# A nanobody against a DDE-1 domain-containing protein

The target is a DDE-1 domain-containing protein, and the sequence used here may be one domain of it: MVDTAEITFDAYTMCSFVPTLGSSRAIPLLLIGYRQGHDPTLVWLVPKNGISPSGLTEDPYYAKVLRDPHSYFTKKLNKYIEETGSTKRGIEMLIDCHQNHLAFTEFAHMNEVPFKHPIEVELIGAS

The starting nanobody, numbered sequentially from its first residue: EVQLVESGGGLVQPGGSLRLSCAASGGTISLFAVGWFRQAPGKEREFVAAIDQVIGYTAYADSVKGRFTISADNSKNTAYLQMNSLKPEDTAVYYCAKIYLGEATDWGQGTLVTVSS

This is the structural model for those sequences.
Amino acid sequence: MVDTAEITFDAYTMCSFVPTLGSSRAIPLLLIGYRQGHDPTLVWLVPKNGISPSGLTEDPYYAKVLRDPHSYFTKKLNKYIEETGSTKRGIEMLIDCHQNHLAFTEFAHMNEVPFKHPIEVELIGAS
Amino acid sequence: EVQLVESGGGLVQPGGSLRLSCAASGGTISLFAVGWFRQAPGKEREFVAAIDQVIGYTAYADSVKGRFTISADNSKNTAYLQMNSLKPEDTAVYYCAKIYLGEATDWGQGTLVTVSS
Repeated sequence: MVDTAEITFDAYTMCSFVPTLGSSRAIPLLLIGYRQGHDPTLVWLVPKNGISPSGLTEDPYYAKVLRDPHSYFTKKLNKYIEETGSTKRGIEMLIDCHQNHLAFTEFAHMNEVPFKHPIEVELIGAS
Repeated sequence: EVQLVESGGGLVQPGGSLRLSCAASGGTISLFAVGWFRQAPGKEREFVAAIDQVIGYTAYADSVKGRFTISADNSKNTAYLQMNSLKPEDTAVYYCAKIYLGEATDWGQGTLVTVSS
């Protein structure tokens, strides 16, 4: 378990799953953090091995995202970083390509992280 | 902004086959998930199939498994829905869309598939 209270990012975004488009209901999944000169940091707000899609979605695609978010976000980020040649632009591309049921907060610097006691937090950085 | 245009619909007899096309412009089809959806008269739009080349994933609605195949040709920036063993129940307007379309106006006009004797 990594204590996230000591982590600062140059920019970050929080991704949530929105079961019904246009609804205020959202389930925070992870925070994606950027620090210049570093690989992206994934801070999980649900278990990284997933949550049950039952009651959340009937769409098999989003069910796969919810059951295995680690694989989903890792593969997407790696591909987009490769395509853009930049960690920061790779994260921005992920945000731009995912707008429906995956809602992202503005990719910006914040003075403190938007969570205190998540269900499970694992800091996954590729160094 | 990515634009997706459906084509390939038509009239076909039960047991027949048809291939729908989803041509992309303004974006590279291999970098985002594409879905096929359909809407029969008087019914809600329903999911048919999806492909996500980045994660190597395809998905199908139970009602079409084994009969429909989603694919993509990246050199033509186009996704396809091969529909075999068609049934009258498959009659609908078919739409392709990015999986995470957020705007009510993001749906195209679709392409009509009619399966009838």

Every structure and every binding outcome below is a model's computed estimate; none has been measured in the laboratory.

## CDR3 at position 99

The first step puts asparagine in place of Ile99, in CDR3: by prediction, a far better binder. It becomes the best design so far. Ile99 lies against the target's Tyr61 and Tyr62, and its backbone hydrogen-bonds to Tyr62. Asn99 makes only light contact with the target's Cys97, Gln99 and Asn100. Around it, the binder's Tyr100 gains a hydrogen bond to the target's Asp59 and contact with Tyr61, while the binder's Ala33 and Phe47 lose their contacts with Tyr61 and Pro60. Asn99's own contacts are thin, so the gain probably comes from this rearrangement, though the contacts don't fully explain its size.

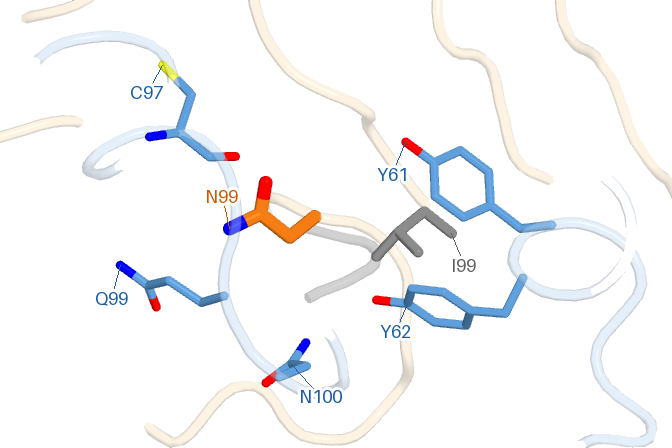
Asparagine (orange) in place of Ile99 (gray), with the target's Tyr61, Tyr62, Cys97, Gln99 and Asn100 in blue. Only one of the repeated predictions is pictured each time, with dashes for its possible hydrogen bonds; only those that persist from model to model count as bonds in the text.

## CDR2 beside Pro60 and Lys64

The next mutation is lysine in place of Tyr57, in CDR2. If the binder is given this lysine, it will likely bind the target much worse, so the best design so far stays as it is. Tyr57 rests against the target's Pro60, Tyr61 and Lys64, and its side chain hydrogen-bonds to the backbone of Tyr61. With Lys57 the model finds no dependable placement for the complex, so no new contacts can be read. A likely reason is charge: a second lysine here would sit close to the target's Lys64, and like charges repel.

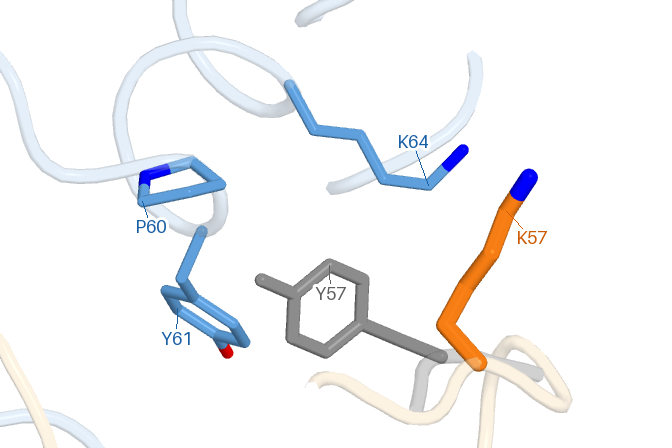
Lysine in place of Tyr57, laid onto the earlier design's pose, near the target's Pro60, Tyr61 and Lys64.

What is modeled in the following step is glutamate in place of Val54, isoleucine in place of Tyr57 and isoleucine in place of Leu101, and together they appear to impair binding to the target severely. None is carried forward. In the best design so far, Val54 touches the target's Lys76 and Lys79, Tyr57 holds its place by Pro60, Tyr61 and Lys64, and Leu101 in CDR3 leans on Tyr62 and Asn100. The model gives no reliable arrangement for the triple variant. On charge alone, a glutamate near two lysines looks attractive, yet it doesn't rescue this combination. Which mutation does the damage can't be told from this step.

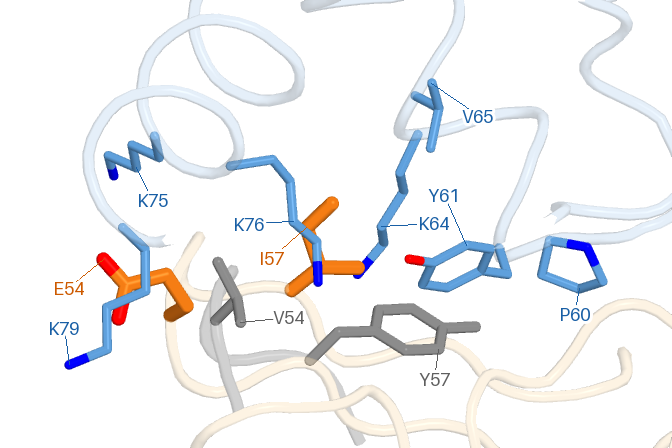
Isoleucine in place of Tyr57 and glutamate in place of Val54, with the target's Pro60, Tyr61, Lys64, Val65, Lys75, Lys76 and Lys79.

## CDR3 beside Asp59 and Tyr61

For arginine in place of Tyr100, the model expects binding to fall, and the best design so far is kept. Tyr100 hydrogen-bonds through its side chain to the target's Asp59 and to the backbone of Tyr61, and also lies against Tyr61. Arg100 still touches Tyr61 and forms a salt bridge with Asp59, but the bond to the Tyr61 backbone is gone. Elsewhere, Leu101 loses Tyr62 and Glu103 loses the target's Leu21, while Ala33 and Phe47 regain Tyr61 and Pro60. Tyr57 shifts its hydrogen bond from the backbone of Tyr61 to that of Pro60. The new salt bridge probably doesn't repay the contacts lost in CDR3.

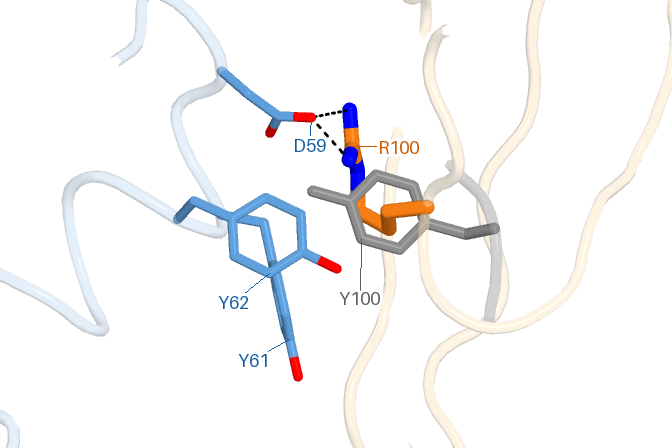
Arginine in place of Tyr100, with the target's Asp59, Tyr61 and Tyr62.

Another step combines phenylalanine in place of Val54, isoleucine in place of Leu101 and tyrosine in place of Glu103. Were the binder to take on all three, the expected result would be a large loss of binding, and the best design so far is unchanged. Before the change, Val54 sits against the target's Lys76 and Lys79, Leu101 against Tyr62 and Asn100, and Glu103, near the end of CDR3, against Leu21. Afterward the predicted pose is too uncertain to show what replaces these contacts. Phenylalanine is much bulkier than valine and may crowd the lysines, but the blame can't be divided among the three.

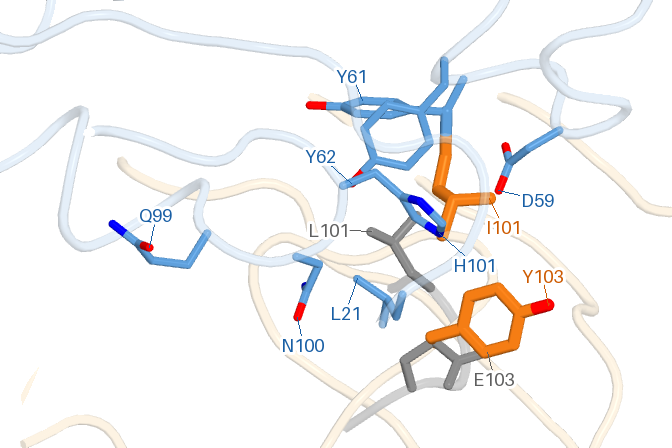
Isoleucine in place of Leu101 and tyrosine in place of Glu103, with the target's Leu21, Asp59, Tyr61, Tyr62, Gln99, Asn100 and His101.

## Between CDR2 and CDR3

Phenylalanine in place of Tyr57, serine in place of Asn99 and isoleucine in place of Leu101, taken together: about the same binding, by prediction. The best design so far remains in place. Phe57 keeps Tyr57's contacts with the target's Pro60, Tyr61 and Lys64 but, lacking the hydroxyl, loses the hydrogen bond to the Tyr61 backbone. Ser99 hydrogen-bonds to the target's Asn100, where Asn99 has only slight contacts. Ile101 moves from Tyr62 and Asn100 to Asp59, and Glu103 loses Leu21. The losses and gains appear to balance. The hydroxyl of Tyr57 is therefore probably not essential, at least in this company, and isoleucine at 101 can be tolerated.

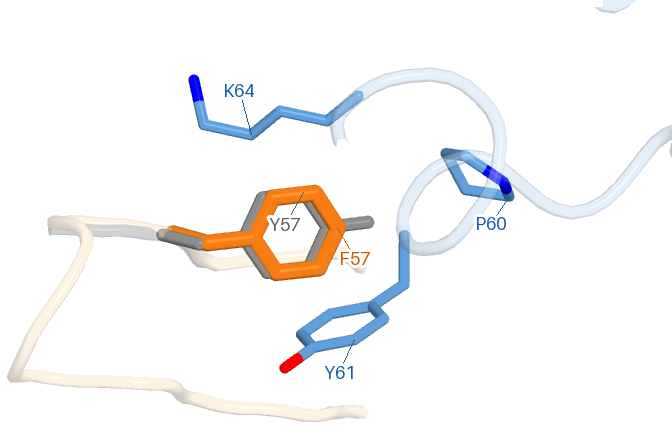
Phenylalanine in place of Tyr57, with the target's Pro60, Tyr61 and Lys64.

The following mutations are glutamine in place of Asp52, tryptophan in place of Tyr57 and asparagine in place of Tyr100. If the binder is given all three, it will likely bind the target much worse, and none is kept. In the best design so far, Asp52 of CDR2 forms a salt bridge with the target's Lys76 and hydrogen-bonds to Tyr61, while Tyr57 and Tyr100 hold their contacts around Tyr61. The variant has no trustworthy predicted pose. Glutamine carries no charge and can't form the salt bridge with Lys76, which may contribute, but the other two changes can't be excluded.

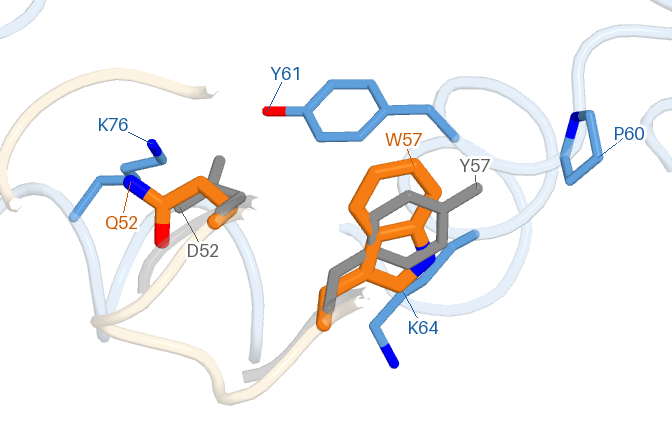
Tryptophan in place of Tyr57 and glutamine in place of Asp52, laid onto the earlier design's pose, with the target's Pro60, Tyr61, Lys64 and Lys76.

What is modeled next is phenylalanine in place of Asp52, leucine in place of Asn99 and valine in place of Leu101, and the set appears to impair binding to the target strongly. The best design so far stands. Here too Asp52's salt bridge with Lys76 is at stake, along with Asn99's light contacts at Cys97, Gln99 and Asn100 and Leu101's contacts with Tyr62 and Asn100. The model can't place the variant with confidence. Phenylalanine can't replace the negative charge facing Lys76, a plausible part of the loss, though not one this step isolates.

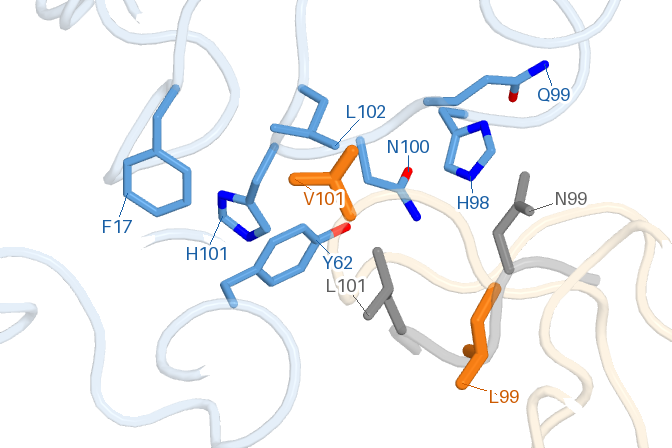
Valine in place of Leu101 and leucine in place of Asn99, laid onto the earlier design's pose, with the target's Phe17, Tyr62, His98, Gln99, Asn100, His101 and Leu102.

## CDR2 over Tyr72 and the lysines

For valine in place of Asp52, leucine in place of Ile55 and valine in place of Tyr57, the model expects binding to fall sharply, and the best design so far is retained. Ile55, in CDR2, sits among the target's Tyr61, Lys64, Tyr72, Lys75 and Lys76. Asp52 and Tyr57 flank it with the polar and aromatic contacts already described. No settled pose emerges for the variant. Valine at 52 again removes the charge that pairs with Lys76, which may matter, but the three effects can't be separated.

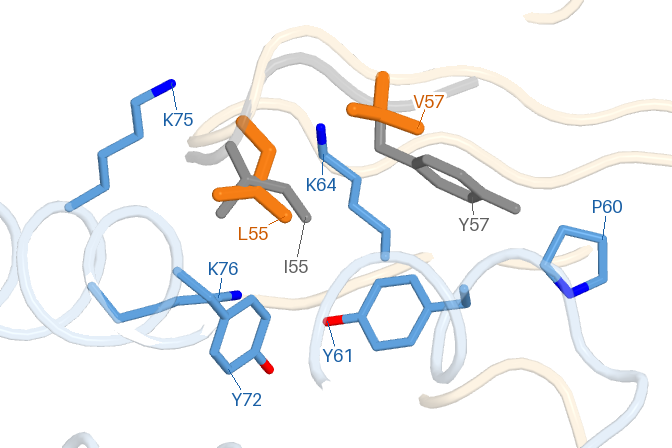
Leucine in place of Ile55 and valine in place of Tyr57, laid onto the earlier design's pose, with the target's Pro60, Tyr61, Lys64, Tyr72, Lys75 and Lys76.

Now phenylalanine takes the place of Ile55. Were the binder to take on this mutation, the predicted result would be a plain improvement in binding, and the variant becomes the best design so far. Phe55 lies against the target's Lys64, Val65, Ser71 and Tyr72, and its backbone hydrogen-bonds to Lys75. Nearby, Phe47 regains Pro60 and Ala59 gains both Pro60 and Tyr61. In exchange, Tyr57 loses Pro60 and its hydrogen bond to the Tyr61 backbone, and Leu101 loses Tyr62. The larger aromatic ring probably suits the surface offered by Val65 and Tyr72.

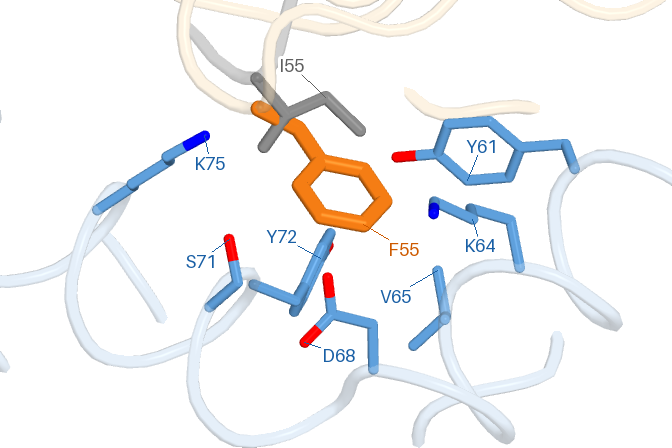
Phenylalanine in place of Ile55, with the target's Tyr61, Lys64, Val65, Asp68, Ser71, Tyr72 and Lys75.

Isoleucine in place of Val54: about the same binding, by prediction, and the best design so far is left as it is. Val54 touches the target's Lys75, Lys76 and Lys79; Ile54 keeps all three and adds Tyr80. Meanwhile, Phe55 loses its backbone hydrogen bond to Lys75, and the binder's Tyr100 loses contact with the target's Tyr61 and Tyr62. The slightly larger side chain gains a little surface, probably offset by those losses.

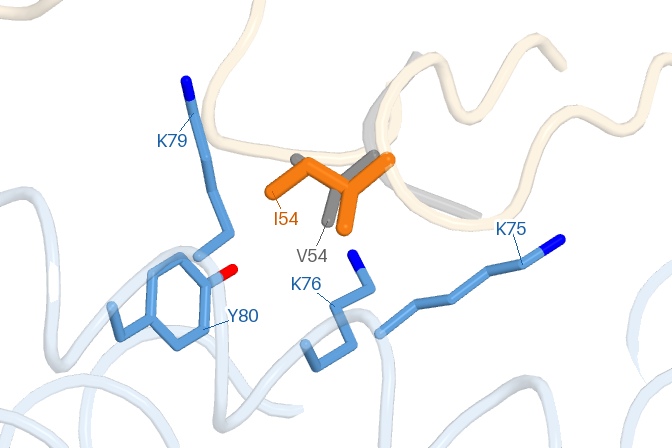
Isoleucine in place of Val54, with the target's Lys75, Lys76, Lys79 and Tyr80.

## CDR1 and the Met93 surface

This step brings tyrosine in place of Leu31, glutamate in place of Asp52 and glutamate in place of Tyr57. If the binder is given all three, it will likely bind the target much worse, so the best design so far carries on unchanged. Leu31, in CDR1, nestles against the target's Lys79, Glu83 and Met93, and its backbone hydrogen-bonds to Tyr80. Tyr57 now touches only Tyr61 and Lys64. The variant yields no pose worth reading in detail. Glutamate at 52 preserves the negative charge but is longer than aspartate, so charge alone may not be enough there. Still, the cause stays unassigned.

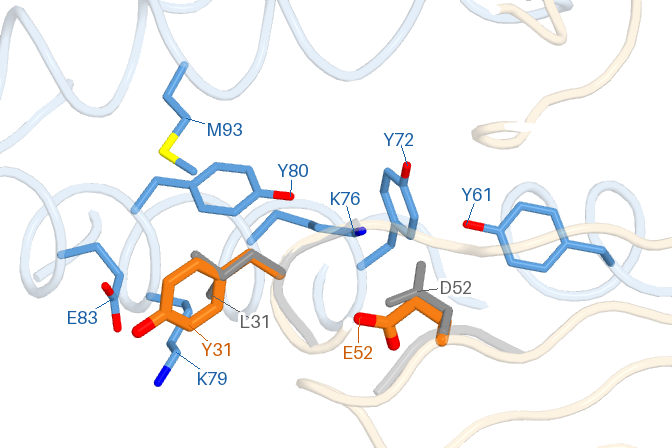
Tyrosine in place of Leu31 and glutamate in place of Asp52, laid onto the earlier design's pose, with the target's Tyr61, Tyr72, Lys76, Lys79, Tyr80, Glu83 and Met93.

What is modeled in this case is threonine in place of Leu31, alanine in place of Val54 and glutamate in place of Gly102, and the trio appears to impair binding to the target greatly. All three are set aside. Leu31 and Val54 cover neighboring parts of the target, from Lys75 to Met93, while Gly102 only grazes Gln99. The model no longer commits to a position for the binder. Threonine and alanine offer less greasy surface than leucine and valine, a likely contributor, but the glutamate at 102 can't be ruled out.

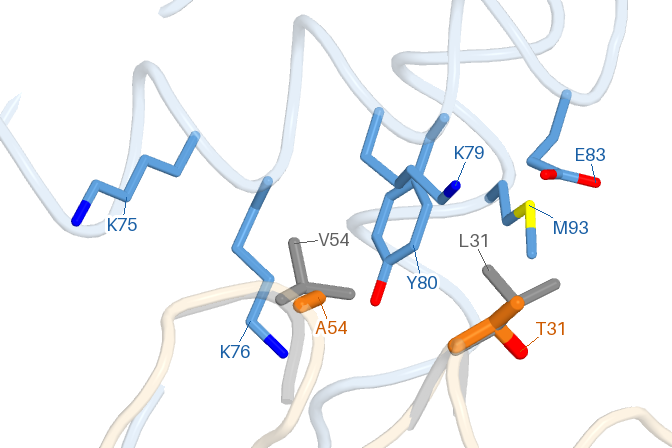
Threonine in place of Leu31 and alanine in place of Val54, laid onto the earlier design's pose, with the target's Lys75, Lys76, Lys79, Tyr80, Glu83 and Met93.

## CDR3 beside His98 and Asn100

For aspartate in place of Leu101, the model expects binding to hold at about the same level, and the best design so far is kept. Leu101 by now has only slight contact with the target's Asn100; Asp101 forms a backbone hydrogen bond to that residue. Asn99, however, loses its side-chain hydrogen bond to the backbone of Cys97. With so little resting on the side chain at 101, its change from greasy to charged probably matters little.

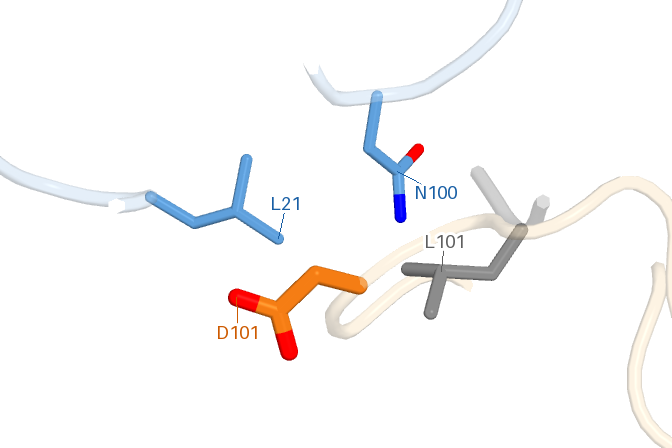
Aspartate in place of Leu101, with the old binder laid onto the new pose, beside the target's Leu21 and Asn100.

A further step combines alanine in place of Tyr57, isoleucine in place of Asn99 and asparagine in place of Tyr100. Were the binder to take on all three, the result would be a predicted improvement in binding, a plain one, and the variant becomes the best design so far. Ala57 keeps only a trace of contact with the target's Lys64, but Ala59 gains contact there. Ile99, the starting residue restored, again covers Tyr61 and Tyr62, with backbone hydrogen bonds to Tyr62 and Asn100. Asn100 of the binder hydrogen-bonds to Tyr61, touches His98 and pairs backbone to backbone with Gln99. The fuller contacts at 99 and 100 probably outweigh those given up at 57, but the credit belongs to the set.

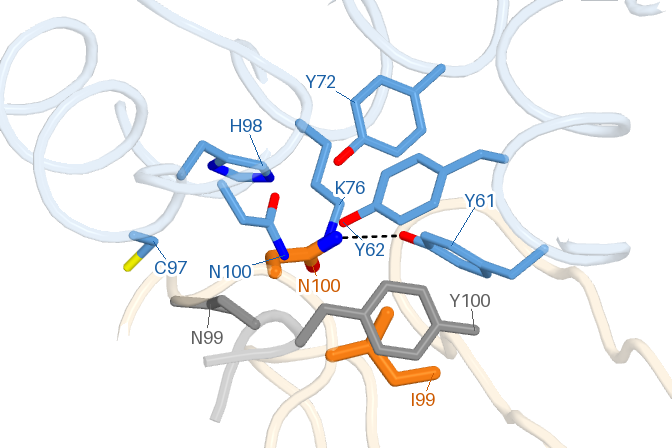
Asparagine in place of Tyr100 and isoleucine in place of Asn99, with the target's Tyr61, Tyr62, Tyr72, Lys76, Cys97, His98 and Asn100.

## The final design

This last variant is the best overall, predicted to bind far better than the start. It differs from the start by Phe55, Ala57 and Asn100: EVQLVESGGGLVQPGGSLRLSCAASGGTISLFAVGWFRQAPGKEREFVAAIDQVFGATAYADSVKGRFTISADNSKNTAYLQMNSLKPEDTAVYYCAKINLGEATDWGQGTLVTVSS

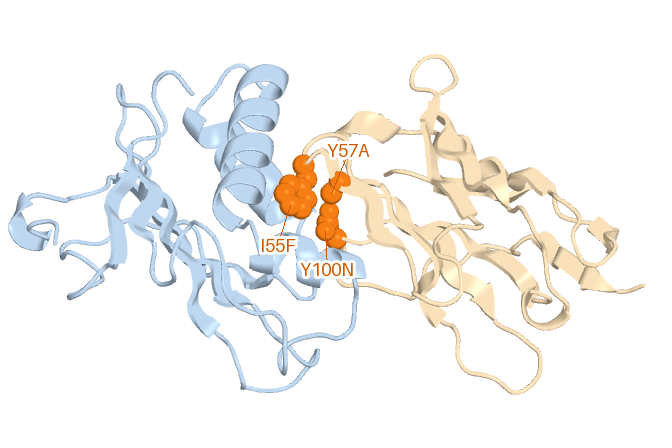
The whole final complex, target in pale blue and binder in pale orange, with the side chains that differ from the start as orange spheres.

## What this target wants from a binder

The predictions favor a large aromatic side chain at 55, against the target's Val65 and Tyr72; phenylalanine improves on isoleucine there by itself. Next to it, position 54 suits a mid-sized greasy residue over the lysines: valine and isoleucine do about equally well, while glutamate, phenylalanine and alanine appear only in combinations that fail.

Asp52 is worth keeping for its salt bridge with Lys76 and hydrogen bond to Tyr61. Every set that replaces it is predicted to do far worse, though it is never tested alone. Leu31 deserves the same caution, as the greasy contact near Met93.

At 57, lysine is the clear thing to avoid. An aromatic residue isn't required, since alanine belongs to the final design, but bulkier or charged replacements there have succeeded in no combination except phenylalanine's, which merely holds level.

Positions 99 and 100 are best chosen together. Asparagine at 99 helps greatly beside Tyr100, yet isoleucine at 99 works well with Asn100 and Ala57. Arginine at 100 is disfavored even with its salt bridge, and asparagine there fails in one set and succeeds in another. The side chain at 101 seems to matter less: aspartate is tolerated alone and isoleucine in one combination.